User: A lysine on one of the target's helices sits in a cradle of acidic and greasy binder side chains. The target is an HTH asnC-type domain-containing protein from Chloroflexota, possibly just one domain of it, and the binder is a 78-residue minibinder.

Target sequence: MDELDSRLIEELAKNARQSSAELSRKLGVSETTVRRRIRKLEKNGAITFAAILNPAKLGYSIIALIALEVDLGNIDKISESLALCPNVRYVSLCTGNHDIFIGTWFHSSAELTQFVKDYLAKVPGIRKSETFVILDVRKDEVGWLHSLEQTETSK

Starting binder: SDREERIELFALGLAFYLKRELERAGVTDAEALAEAAAERFRERMRRSGGGPITEEERRDYVEFREEYLRELLEAARQ

How do they fit together?

Reply: All the structures and binding effects here are computed, and none is measured. That lysine is the target's Lys77. The binder's first helix runs from it, past the target's Leu84 and Tyr119, to His107 and Glu111, while the third helix adds contacts around Glu80, Leu84 and Pro86. Each round makes replacements in the template, meaning the best design so far.

User: Is binding worse or better with R24Y/E55Q?

Reply: Worse, by prediction. The binder's Arg24, on the first helix, hydrogen-bonds to the target's His107 and forms a salt bridge with Glu111, while Glu55, on the third helix, has no lasting contact. The variant cannot be placed reliably. Losing the arginine's charge is a plausible cause, though the replacements are not tested separately.

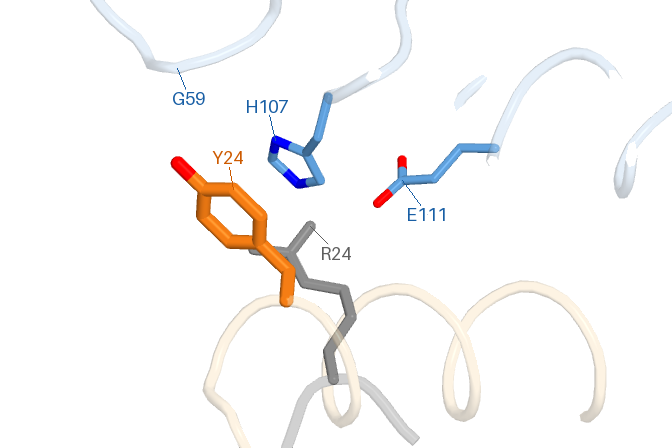
R24Y near the target's His107 and Glu111, with the old side chain gray, the new one orange and target residues blue. The close-ups each come from a single predicted structure, whose polar contacts are dashed; the discussion ignores those that don't recur across predictions.

User: Might D2Y be expected to bind more poorly?

Reply: Yes, much poorer binding is expected. Asp2, at the start of the binder's first helix, pairs with the target's Lys77. Tyrosine has no negative charge to offer, which probably explains why the model finds no dependable arrangement.

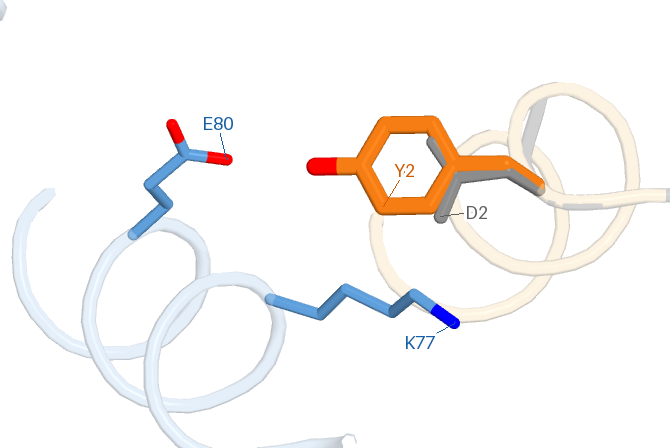
D2Y overlaid on the template's pose, with the target's Lys77 and Glu80.

User: Should E5K be considered a downgrade from the template?

Reply: Yes, a large predicted downgrade. The binder's Glu5, one turn along, also forms a salt bridge with Lys77. Lysine would set one positive charge against another, and the binding pose becomes uncertain.

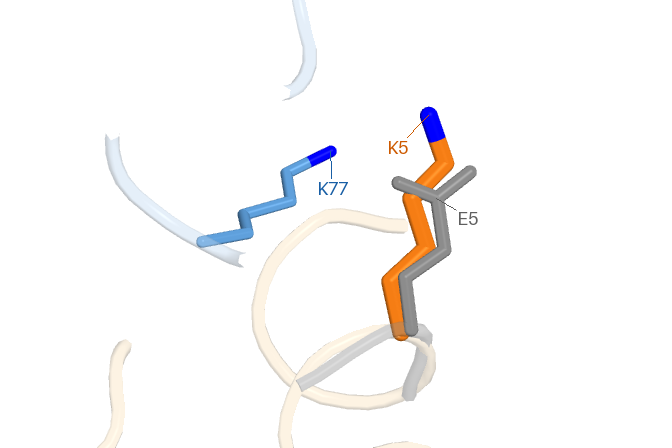
E5K overlaid on the template's pose, beside the target's Lys77.

User: How does R65I compare with the template?

Reply: It probably underperforms. Arg65, on the binder's third helix, donates a hydrogen bond to the backbone of the target's Leu84 and rests against Pro86. Isoleucine is shorter and its side chain cannot donate that bond, and no clear pose emerges.

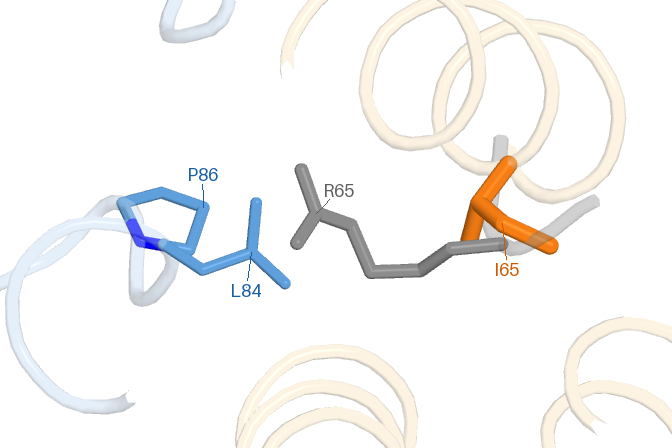
R65I with the target's Leu84 and Pro86.

User: Does E23N lose or gain affinity?

Reply: Neither, according to the predictions. At position 23, on the binder's first helix, neither glutamate nor asparagine keeps a steady hold on the target, so dropping the charge seems to cost nothing. The template stays.

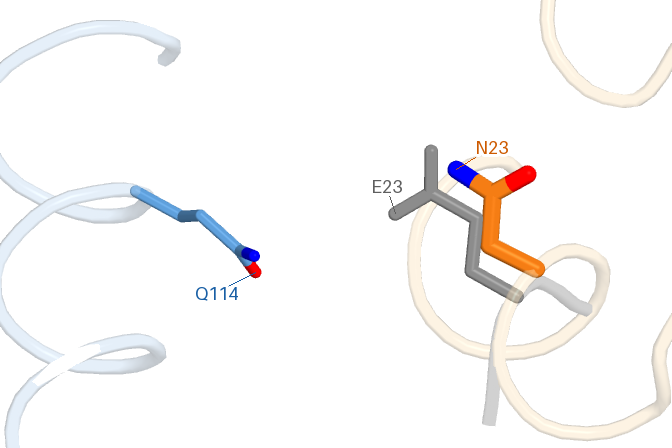
E23N near the target's Gln114.

User: Is K19L/R20Q harmful or helpful to the complex?

Reply: Very harmful, as modelled. Both sit on the binder's first helix, where Lys19 has no persistent partner and Arg20 hydrogen-bonds to the target's Asn87 and leans on Glu111. The variant has no trustworthy pose. It sheds two positive charges near the target's acidic Glu111 and Asp118, which may matter, but neither replacement can be blamed individually.

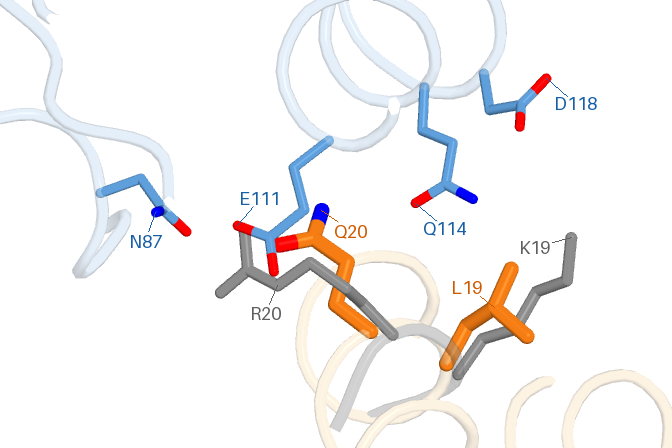
K19L/R20Q overlaid on the template's pose, with the target's Asn87, Glu111, Gln114 and Asp118.

User: Is binding worse or better with R24V/E55P?

Reply: Predicted binding is worse. The binder's Val24 loses the arginine's links to His107 and Glu111, and Pro55 stays clear of the target, as the glutamate does. Those lost links could account for the result, although proline may also disturb the third helix.

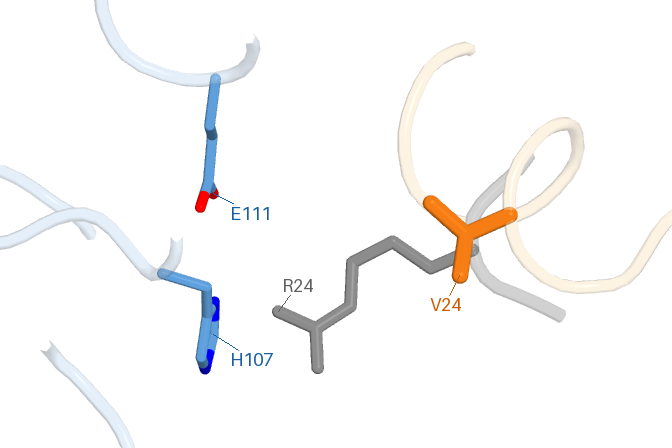
R24V with the target's His107 and Glu111.

User: Might R65Y be expected to bind more poorly?

Reply: No, binding should be similar. Tyr65 gives up the hydrogen bond to the target's Leu84 backbone and only grazes Pro86, but the binder's Tyr17 gains contact with Cys85 and a hydrogen bond to Asn87. These gains may offset the loss, so the arginine's bond appears replaceable. The template keeps Arg65.

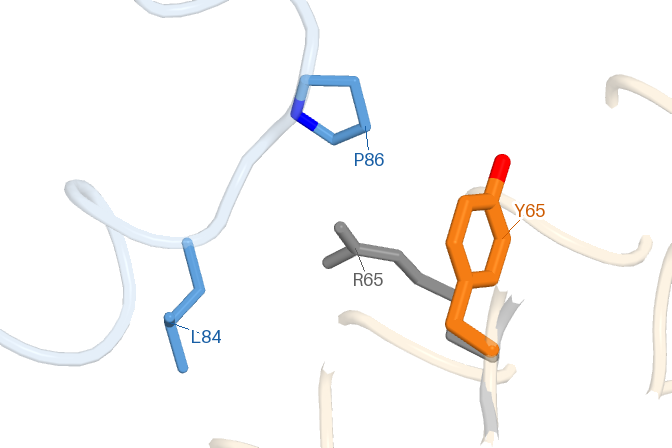
R65Y beside the target's Leu84 and Pro86.

User: Is E55A a downgrade from the template?

Reply: No, the prediction is essentially a lateral move, and it is not carried forward. Neither glutamate nor alanine at this third-helix position engages the target steadily. That suggests the earlier double replacements do not suffer simply from losing the binder's Glu55.

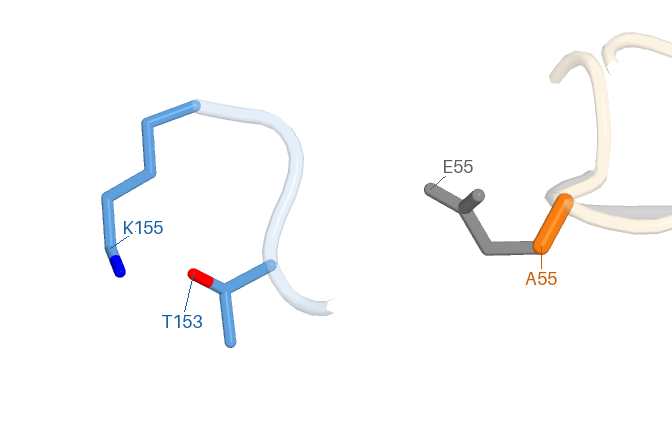
E55A with the target's Thr153 and Lys155.

User: How does F16I measure up against the template?

Reply: It probably falls far short. Phe16, midway along the binder's first helix, nestles among the target's Gln114, Phe115, Asp118 and Tyr119. With isoleucine the model cannot settle on a placement. Greasiness alone seems insufficient, as a smaller, branched side chain presumably cannot cover the same surface as a flat ring.

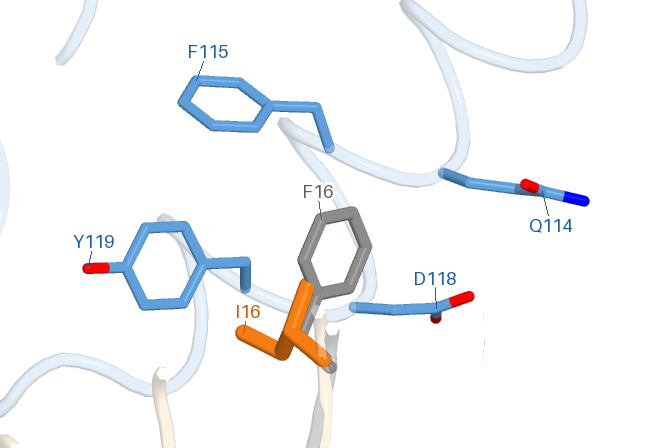
F16I overlaid on the template's pose, among the target's Gln114, Phe115, Asp118 and Tyr119.

User: Does E55Y/R58H lose or gain affinity?

Reply: It loses a great deal of predicted affinity. On the binder's third helix, Glu55 has no steady partner, but Arg58 forms a salt bridge with the target's Glu80. Histidine is shorter and mostly uncharged, and the pose is no longer reliable. The lost bridge, the bulky new tyrosine or both could be responsible.

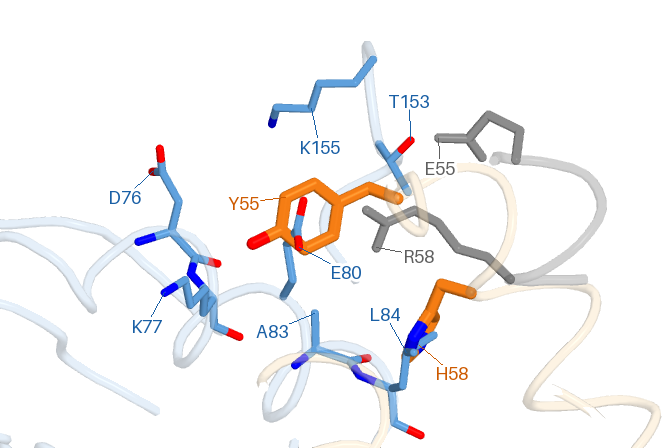
E55Y/R58H overlaid on the template's pose, with target residues including Lys77, Glu80 and Leu84.

User: Is G13I/Y61M harmful or helpful?

Reply: Harmful, in the predictions. The binder's Gly13, on the first helix, just brushes the target's Tyr119, and Tyr61, on the third, lies against Leu84. The variant's placement is doubtful. Isoleucine may crowd a tight spot, or methionine may cover Leu84 less well than the ring does.

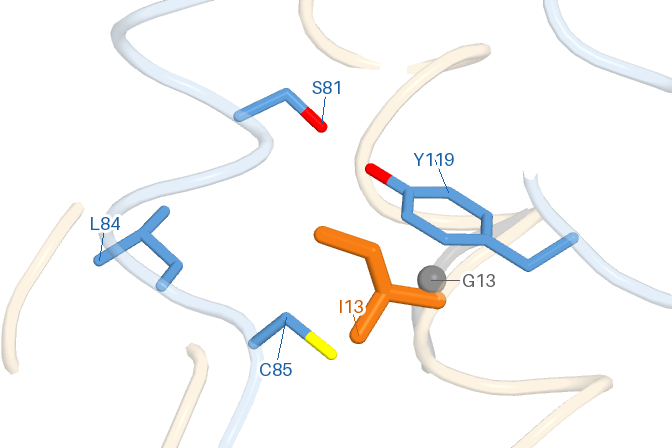
G13I with the target's Ser81, Leu84, Cys85 and Tyr119.

User: Is binding worse or better with R65D?

Reply: It is computed to be worse, with no convincing pose. Aspartate cannot reproduce the arginine's hydrogen bond to the target's Leu84 backbone or its long reach across Pro86. Since isoleucine also falls behind and tyrosine holds level, this binder position may prefer a large side chain able to donate a hydrogen bond.

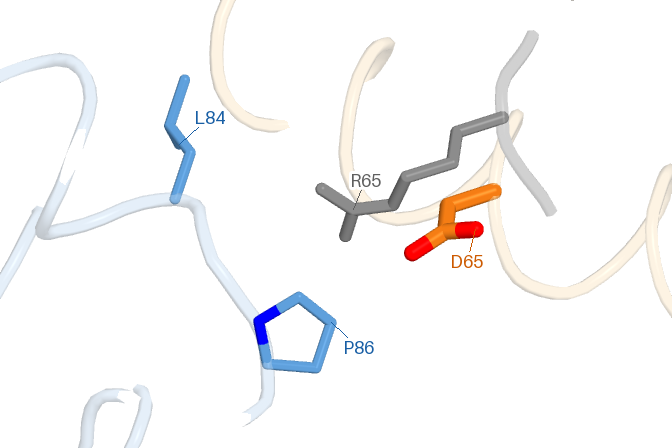
R65D near the target's Leu84 and Pro86.

User: Might K19R/E43R be expected to bind more poorly?

Reply: No, it should bind better, and it becomes the template. On the binder's first helix, Arg19 forms a salt bridge with the target's Asp118 that lysine does not sustain, perhaps because arginine reaches farther and has a broader charged tip. Position 43, on the second helix, has no steady contact before or after. The bridge is the visible gain, but a contribution from E43R cannot be excluded.

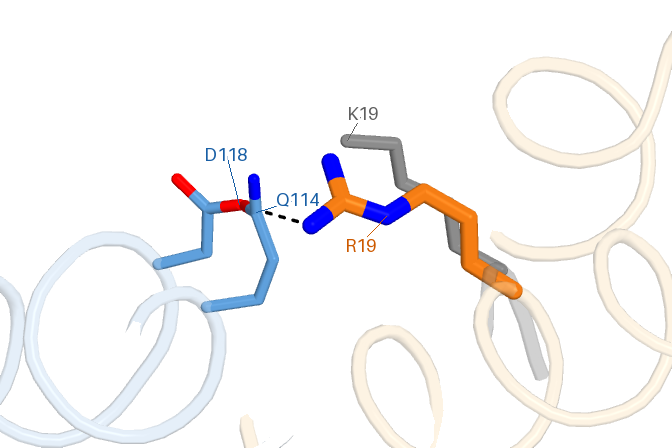
K19R with the target's Gln114 and Asp118.

User: Should R20Q alone be considered a downgrade from this template?

Reply: No, it is a predicted upgrade and is carried forward. In this template the binder's Arg20 lies against the target's Gln114, having left its original partners. Gln20 restores the hydrogen bond to Asn87 and the contact with Glu111, and the binder's Glu23 gains a hydrogen bond to Gln114. A compact, neutral amide may fit better next to Arg19. The same replacement fares badly when paired with K19L, so either leucine is the problem there or glutamine's value depends on its surroundings.

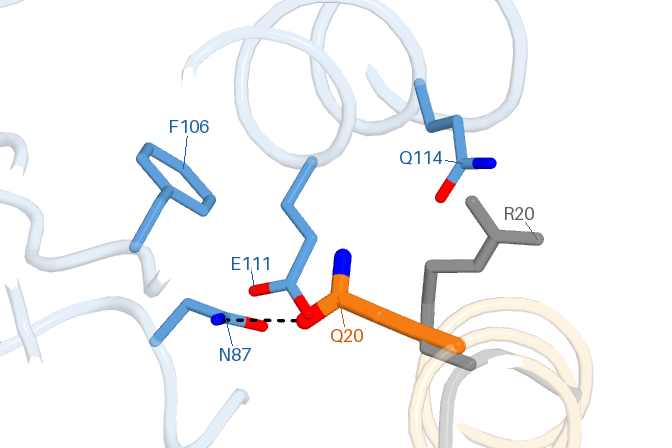
R20Q among the target's Asn87, Phe106, Glu111 and Gln114.

User: How does F10M/E23Q compare with the template?

Reply: It probably outperforms it, and becomes the new template. On the binder's first helix, Phe10 touches the target's Ser81 and Leu84. Met10 keeps the Leu84 contact, while the binder's Leu9 now meets Ser81. Gln23 loses the hydrogen bond to Gln114 and only skims that residue. Flexible methionine may let the helix settle more snugly, but the contacts do not clearly explain the gain, and neither replacement is isolated.

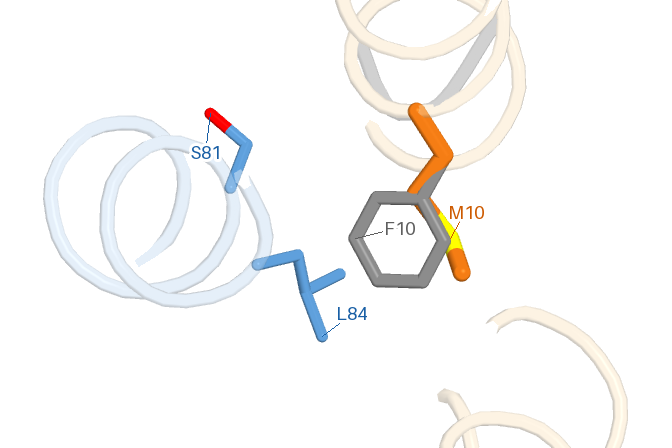
F10M beside the target's Ser81 and Leu84.

User: Does R24T/Y61N lose or gain affinity?

Reply: A large loss is predicted. The replacements remove the binder's Arg24, which holds His107 and Glu111, and its Tyr61, which covers Leu84. Short, polar threonine and asparagine are unlikely to do either job, and the model cannot position the variant with confidence. Their separate effects are unknown.

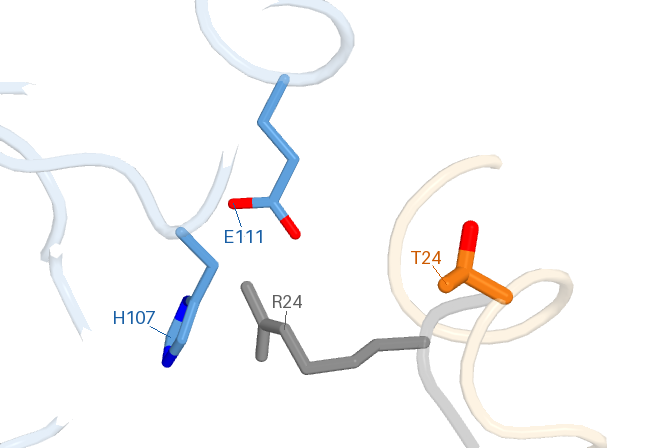
R24T overlaid on the template's pose, with the target's His107 and Glu111.

User: Which design comes out best overall?

Reply: The one carrying F10M/K19R/R20Q/E23Q/E43R. It is predicted to bind far better than the starting binder, and its modelled interface is well defined.

Final binder: SDREERIELMALGLAFYLRQELQRAGVTDAEALAEAAAERFRRRMRRSGGGPITEEERRDYVEFREEYLRELLEAARQ

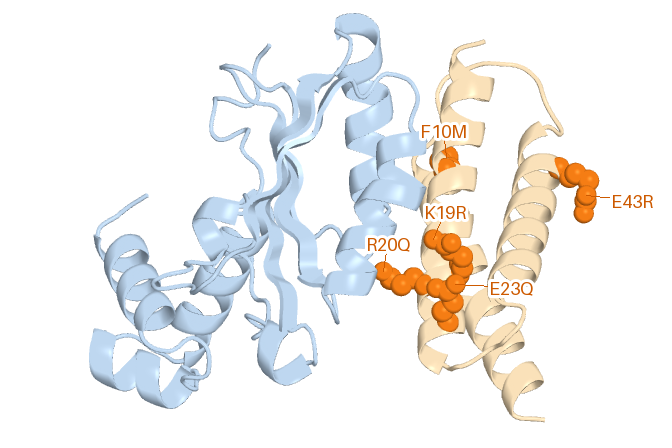
The whole final complex, with the target pale blue, the binder pale orange and side chains that differ from the start as orange spheres.

User: What does this target want from a binder?

Reply: The predictions favor a first helix with a hydrophobic middle and matched charges on either side. At one end, the binder's acidic Asp2 and Glu5 meet the target's Lys77, and Arg6 pairs with Glu80. In the middle, they favor an aromatic ring at position 16 against Phe115 and Tyr119, flanked in the model by Leu9, Met10, Leu12 and Tyr17. Farther along, the best design offers Arg19 to Asp118, a neutral Gln20 to Asn87, and Arg24 to His107 and Glu111.

On the binder's third helix, they favor keeping Tyr61 over Leu84, with arginine or tyrosine at 65. Positions 23 and 55 tolerate some change. The models argue against removing the acids facing Lys77, trading Phe16 for isoleucine, or putting isoleucine or aspartate at 65. Replacing Arg24, Arg58 or Tyr61, or enlarging Gly13, also looks risky, though that evidence comes only from paired replacements, and Arg58's salt bridge is absent from the final model.